Nanobody variants against ribosomal protein eS17

The target was eS17, a protein of the small ribosomal subunit of Methanopyrus kandleri. The nanobody (VHH) was modelled against a mostly helical site where hydrophobic and aromatic side chains lay among charged ones. All structures and effects described here were computed, and none was measured.

Target sequence: MGKVRPTFVKRPAREIVEKYEEYLTTDFEHNKKVVEIVARPKTKKLRNMIAGYVTHLMRLKERQREEGTE

Starting nanobody: QVQLQESGGGLVQAGGSLRLSCTTSGFTSDSFILSWFRQAPGEEREFVGEILVVVGITRYADSVKGRFTISRDNAKNTFYLQMNSLKTEDTAVYYCARRKGLGGSRDSASSHDPWGQGTQVTVSS

Backbone model:
Amino acid sequence: MGKVRPTFVKRPAREIVEKYEEYLTTDFEHNKKVVEIVARPKTKKLRNMIAGYVTHLMRLKERQREEGTE
Amino acid sequence: QVQLQESGGGLVQAGGSLRLSCTTSGFTSDSFILSWFRQAPGEEREFVGEILVVVGITRYADSVKGRFTISRDNAKNTFYLQMNSLKTEDTAVYYCARRKGLGGSRDSASSHDPWGQGTQVTVSS
Repeated sequence: MGKVRPTFVKRPAREIVEKYEEYLTTDFEHNKKVVEIVARPKTKKLRNMIAGYVTHLMRLKERQREEGTE
Repeated sequence: QVQLQESGGGLVQAGGSLRLSCTTSGFTSDSFILSWFRQAPGEEREFVGEILVVVGITRYADSVKGRFTISRDNAKNTFYLQMNSLKTEDTAVYYCARRKGLGGSRDSASSHDPWGQGTQVTVSS
């Protein structure tokens, strides 16, 4: 998952989460729209890759809120 | 060419309301952030609020939160800034602008291009 995503996807995705977390959810289709708006990627492929990683990061953050006895 | 033009400014009494318009032209996509800024004499341009156009999410500066609302016309080429419960400190030239891209500070004027020419709002006591 994460090890197959290049830096040109990961870096923008992390910046988007850092700056715009309040606009993001765990839903890929919603996050795809936000990514297009805030980052204006040059291609749909790049948009989808960034949005996929953004969604992954948001789901990880939700799982971390659920962390307890580990 | 992407262009923005503000209108609807004027003189209004404190406690009153005013609606500004920002007409857009030359945009090839709805995937952008439209922002409002204001500038009082001798001061820097101050962020007022933004709308993420397609998704309709808005955000406002603390000084105007609850009093100002950004919306979009059904024809999709005009954005509004509805200003309610106006105060004398709201007196300024109001600008609309497009957020450039991902880089830079969210609320910085330098992170926005293009800009409209501005419309004057004067709130009298």

Residues are numbered sequentially along each chain, not by an antibody scheme. In the starting model, the nanobody's CDR1 loop rested on target Glu36 and Ile37, and CDR2 covered target Tyr23, Lys33 and Ile37. CDR3 ran along target Lys19 and Tyr20, with its Leu102 lodged among target Pro12, Glu15, Ile16 and Ala39. Each candidate was made from the current lead, initially this design, and compared with it.

The first candidate combined the nanobody mutations Phe32 to Tyr, Val55 to Leu, Thr58 to Ala and Ala109 to Val, and was predicted to destabilize the complex greatly. Val55 had rested against target Lys33 and Ile37, Phe32 had grazed Ile37, and the other two had made no lasting contact. The variant could not be placed reliably on the target, so the cause was unclear.

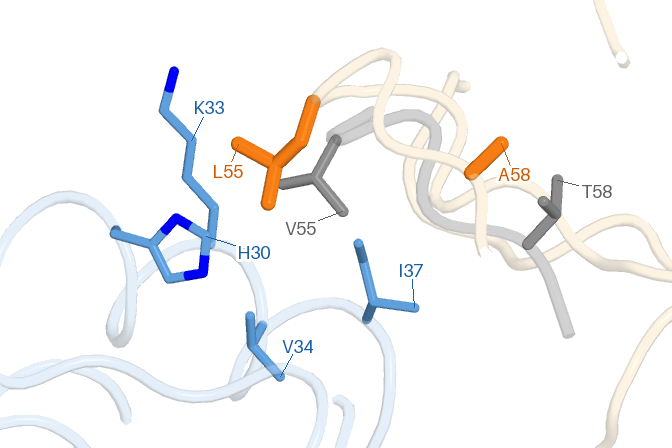
Val55 to Leu and Thr58 to Ala, with old side chains gray, new ones orange, and target His30, Lys33, Val34 and Ile37 blue. The close-ups each come from a single predicted structure, whose polar contacts are dashed; a bond that most other predictions lack is treated as absent in the text.

Gly103 to Glu, in CDR3, was strongly disfavored by the calculation. The glycine had lain at the edge of target Glu15 and Lys19, and the mutant had no dependable binding geometry. Repulsion from Glu15, or the cost of shielding a carboxylate from water, may have been responsible.

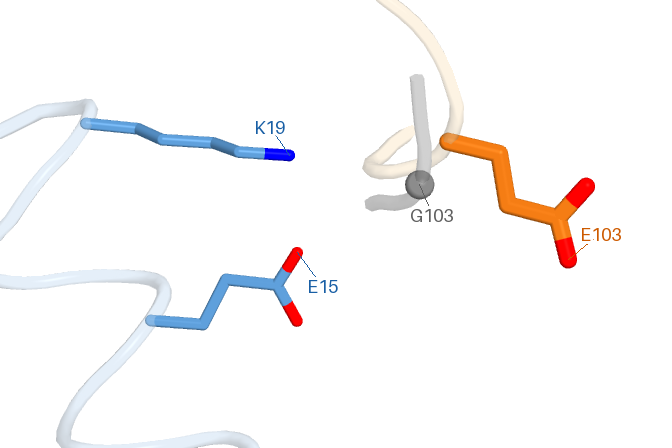
Gly103 to Glu beside target Glu15 and Lys19.

Val54 to Gly, Val55 to Leu, Thr58 to Ala and Ala109 to Val together came out ahead in the prediction, and all four were carried forward. In CDR2, the longer Leu55 reached target Val34 as well as Lys33 and Ile37. Gly54 skimmed target Ile37 as valine had, Ala58 brushed target Tyr23, and Val109 made no persistent contact. Binder Ile33 shifted from target Ile37 to Tyr20, binder Arg59 traded a hydrogen bond to target Tyr23 for a salt bridge with Glu22, and binder Leu102 lost a backbone hydrogen bond to target Val38. Fuller hydrophobic packing may have helped, but this comparison isolated no single mutation.

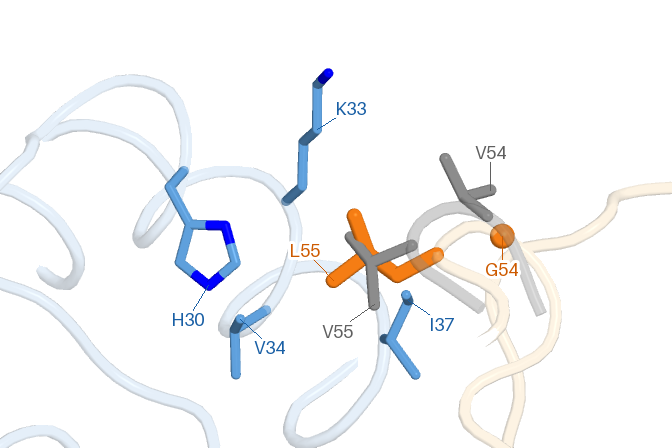
Val55 to Leu and Val54 to Gly near target His30, Lys33, Val34 and Ile37.

Phe32 to Tyr, in CDR1, was predicted to be neutral and was not kept. Either ring only grazed target Ile37, although binder Ile33 gained contact with target Val38 and binder Arg99 a hydrogen bond to target Tyr20. This candidate differed from the first only in having glycine for valine at position 54, so Gly54 mattered in this background, perhaps by letting CDR2 bend more freely.

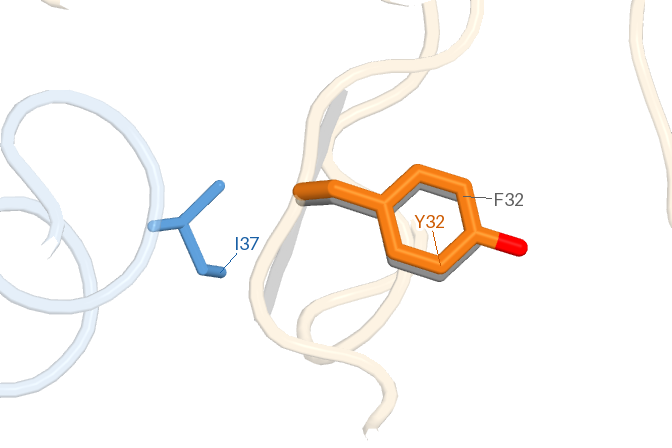
Phe32 to Tyr next to target Ile37.

Ile57 to Leu, in CDR2, was predicted to stabilize the complex and became part of the current lead. Both isomers lay against target Tyr23, while binder Arg59 lost its packing on that tyrosine and binder Arg106 its hydrogen bond to it. Leucine branches farther from the backbone and may have fitted the ring better, but the contacts did not explain the gain.

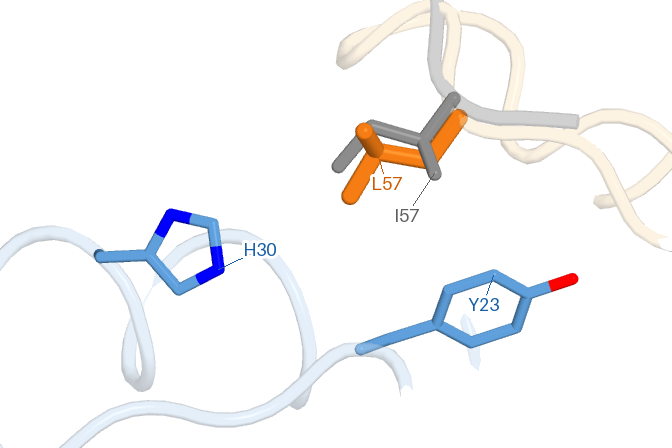
Ile57 to Leu with target Tyr23 and His30.

Phe32 to Tyr, tried on this new lead, left predicted binding about the same. The tyrosine lightly touched target Ile37 and Arg40. Among other shifts, binder Ser31 exchanged contact with target Ile37 for a backbone hydrogen bond to Arg40, and binder Arg98 moved away from that like charge. These brought no net benefit, and Phe32 stayed.

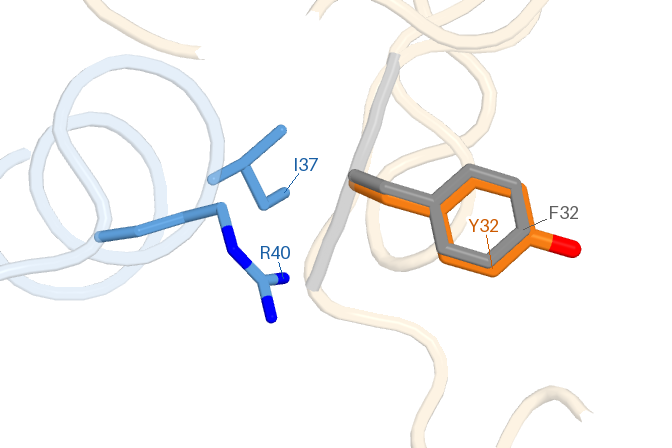
Phe32 to Tyr with target Ile37 and Arg40.

A candidate carrying Ser31 to Tyr, Leu57 to Thr, Ala58 to Ile and Arg106 to Val came out far behind in the prediction. In the current lead, Ser31 met target Glu36 and Ile37, Leu57 and more loosely Ala58 met target Tyr23, and Arg106 engaged target Lys19, Tyr20 and Glu22. No trustworthy complex emerged. Crowding at binder positions 31 or 58 and lost packing at 57 or 106 were plausible causes that could not be separated.

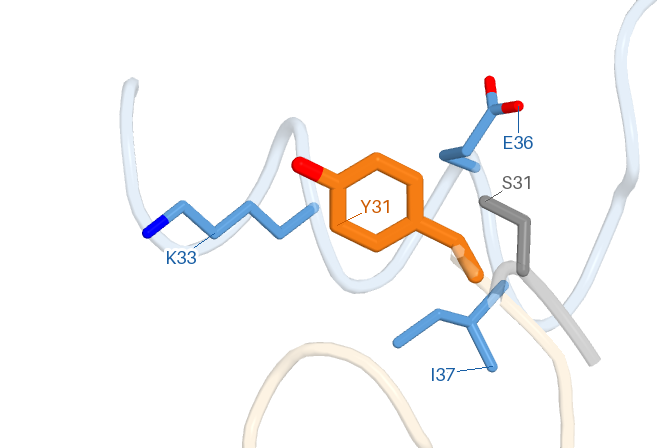
Ser31 to Tyr near target Lys33, Glu36 and Ile37.

Ser31 to Asn made no appreciable difference to the prediction and was set aside. The amide formed a hydrogen bond to target Glu36, but the contact with target Ile37 disappeared. Surface hydrogen bonds compete with water, which may be why this one added little.

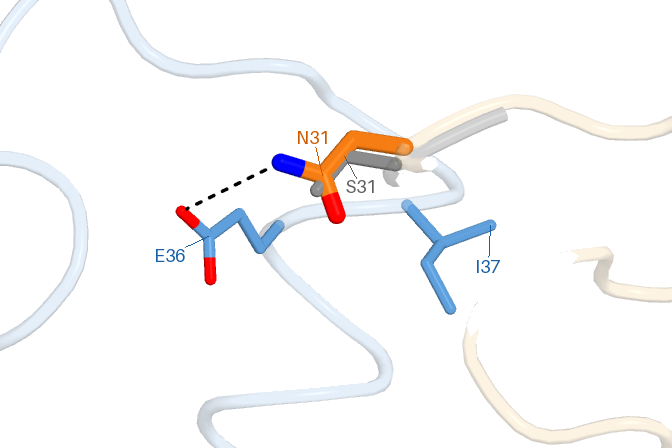
Ser31 to Asn beside target Glu36 and Ile37.

With Ser31 to Gly, Phe32 to Tyr, Val53 to Ala and Leu55 to Val, predicted binding was much weaker. Gly31 and Tyr32 both formed hydrogen bonds to target Arg40, and position 53 remained without a steady contact. However, Val55 held only target Lys33, and binder positions 31, 52 and 55 all stopped packing against target Ile37. The new polar contacts apparently could not make up for uncovering this hydrophobic patch, though no one mutation could be blamed.

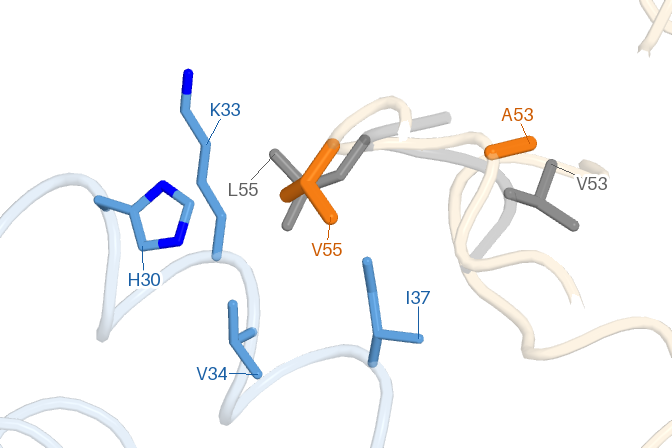
Leu55 to Val and Val53 to Ala with target His30, Lys33, Val34 and Ile37.

Glu50 to Leu, in CDR2, was predicted to be highly deleterious. The glutamate had accepted a hydrogen bond from target Tyr23, which leucine scarcely reached. Extra packing by binder Leu55 and Arg59 did not compensate, suggesting that the tyrosine hydroxyl needed a polar partner here.

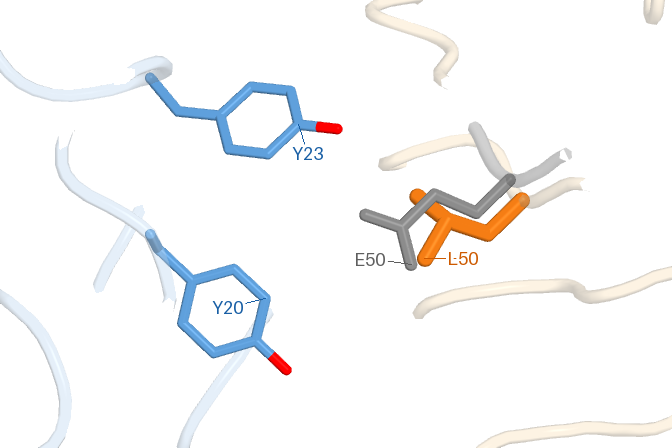
Glu50 to Leu near target Tyr20 and Tyr23.

Gly103 to Phe was slightly favored by the calculation and joined the current lead. Where glycine had hardly met the target, the ring lay across target Arg11, Pro12 and Glu15, although binder Ser31 lost contact with target Ile37. Proline and the aliphatic stems of charged residues offer nonpolar surface, which probably suited an uncharged ring better than the earlier glutamate.

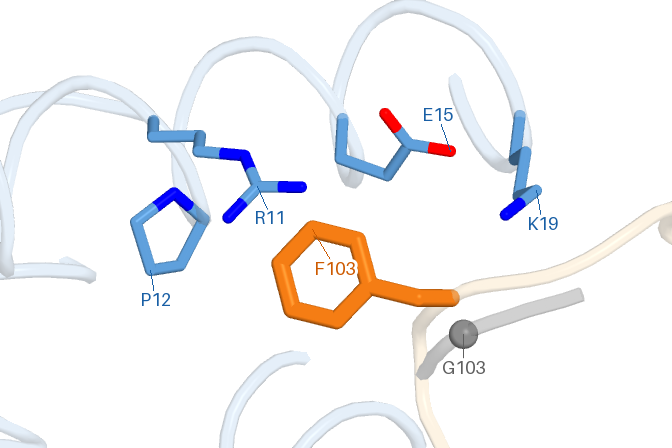
Gly103 to Phe with target Arg11, Pro12, Glu15 and Lys19.

Ser31 to Asn, repeated in this background, was again predicted to be neutral and was not adopted. Asparagine leaned on target Glu36 as serine had, this time without a hydrogen bond. Binder Arg59 gained contact with target Tyr23, while binder Phe103 slipped off target Pro12.

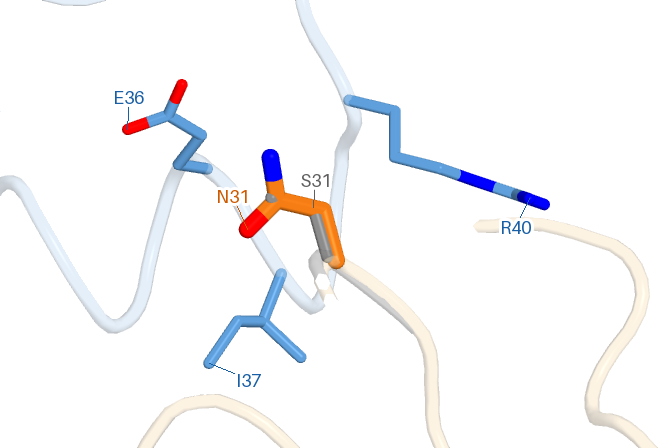
Ser31 to Asn near target Glu36, Ile37 and Arg40.

Leu55 to Ile came out level with the current lead in the prediction, so leucine stayed. Isoleucine kept target Lys33 and Ile37 but missed Val34, which implied that the Val34 contact was dispensable.

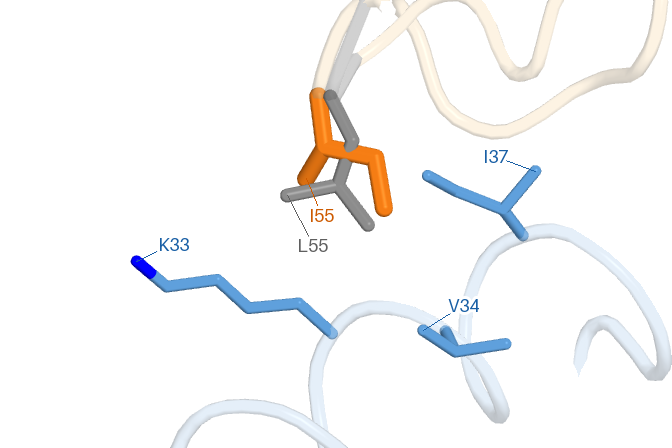
Leu55 to Ile beside target Lys33, Val34 and Ile37.

Combining Phe32 to Tyr, Ile33 to Val, Leu55 to Ile and Phe103 to Gly made predicted binding slightly weaker. Tyr32 remained peripheral, Ile55 again missed target Val34, and the shorter Val33 kept target Val38 but lost Tyr20. Gly103 gave up the packing against target Arg11, Pro12 and Glu15. Since the mutations at 32 and 55 had been neutral alone, the smaller side chains at 103 and possibly 33 were the likelier causes.

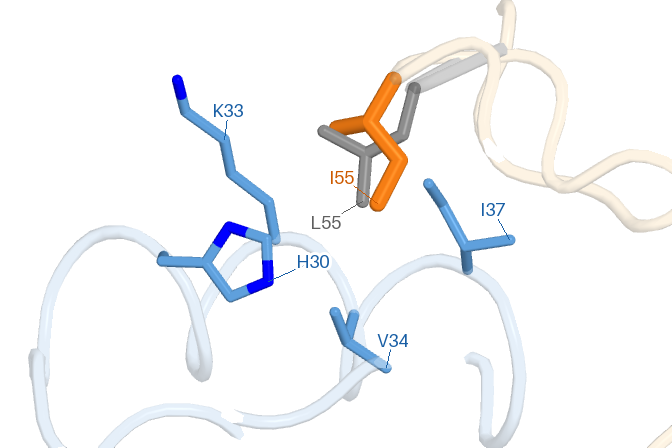
Leu55 to Ile with target His30, Lys33, Val34 and Ile37.

Glu50 to Met, Leu57 to Ile, Arg98 to Tyr and Arg106 to Leu were together predicted to destabilize the complex severely. They removed the side chains that bonded to target Tyr23 and Glu22, restored the less favored isomer at 57, and took away a positive charge near target Arg40. The model found no convincing arrangement. Losing binder Glu50 was a likely contributor, given the result with leucine there.

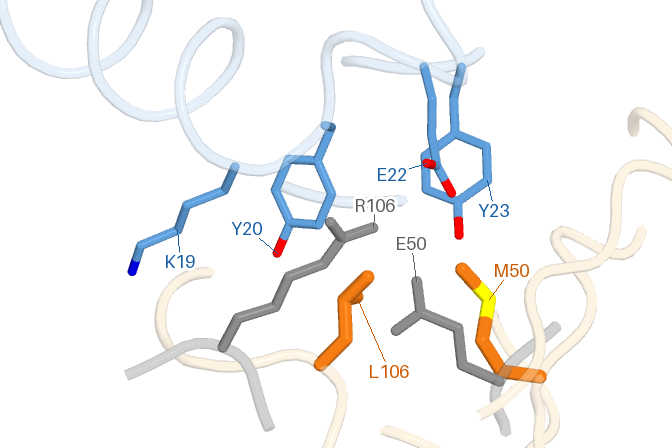
Arg106 to Leu and Glu50 to Met near target Lys19, Tyr20, Glu22 and Tyr23.

Leu57 to Trp was heavily disfavored by the calculation. The indole kept target Tyr23 and reached His30, but binder Glu50 lost its hydrogen bond to target Tyr23, binder Arg59 its salt bridge with target Glu22, and binder Arg99 its hydrogen bond to target Tyr20. The bulky ring seemed to gain surface at the expense of the neighboring polar network.

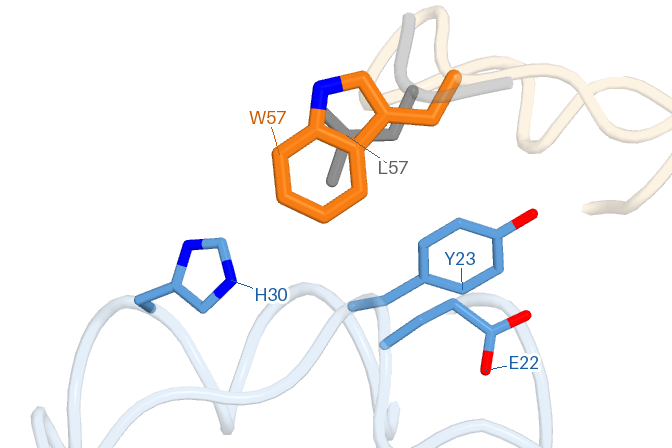
Leu57 to Trp with target Glu22, Tyr23 and His30.

Arg106 to Asn, in CDR3, left predicted binding essentially unchanged and was not retained. Arginine had bonded to the backbone of target Lys19, lain against Lys19 and Tyr20, and paired with Glu22, whereas asparagine made only glancing contact. Binder Arg59 took over the Lys19 backbone bond and the Tyr20 packing, which may have cushioned the loss.

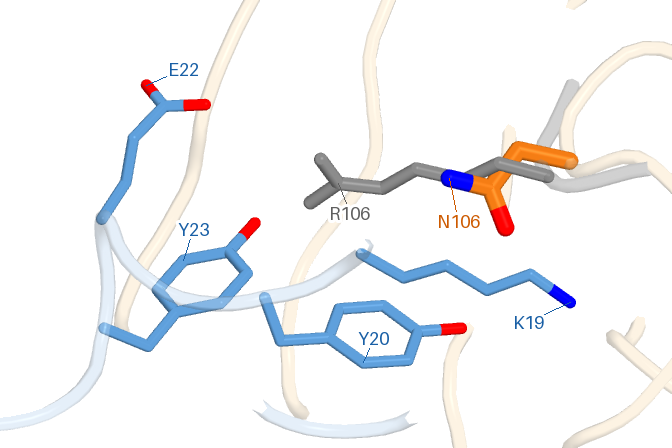
Arg106 to Asn beside target Lys19, Tyr20, Glu22 and Tyr23.

The best design overall carried Val54 to Gly, Val55 to Leu, Ile57 to Leu, Thr58 to Ala, Gly103 to Phe and Ala109 to Val. It came out far ahead of the start in the prediction, with a confidently modelled interface.

Final nanobody: QVQLQESGGGLVQAGGSLRLSCTTSGFTSDSFILSWFRQAPGEEREFVGEILVGLGLARYADSVKGRFTISRDNAKNTFYLQMNSLKTEDTAVYYCARRKGLFGSRDSVSSHDPWGQGTQVTVSS

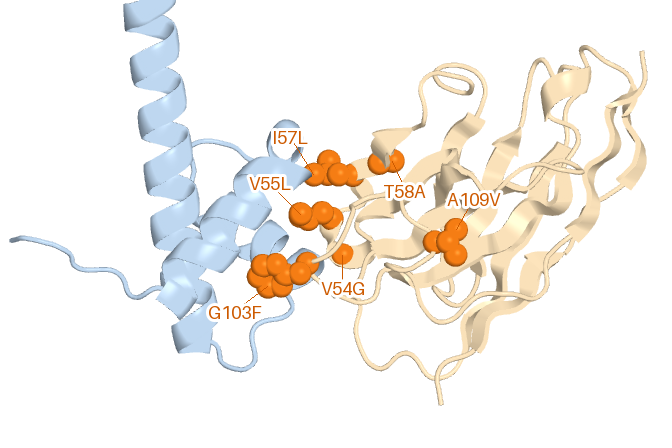
The whole final complex, with the target pale blue, the binder pale orange and side chains that differ from the start as orange spheres.

The predictions favored a binder that gave target Tyr23 both a hydrogen bond acceptor, Glu50, and a medium-sized hydrophobic neighbor, Leu57. They also favored covering target Ile37 with binder Leu52 and a leucine or isoleucine at 55, next to a flexible Gly54. In CDR3, Leu102 packed extensively but was never varied, and an aromatic ring at 103 added a small predicted benefit. Binder positions 31, 32 and 106 tolerated the single mutations tried, without gain. The calculation disfavored a nonpolar residue at 50, a bulky ring at 57, glutamate at 103, and a combination that uncovered target Ile37.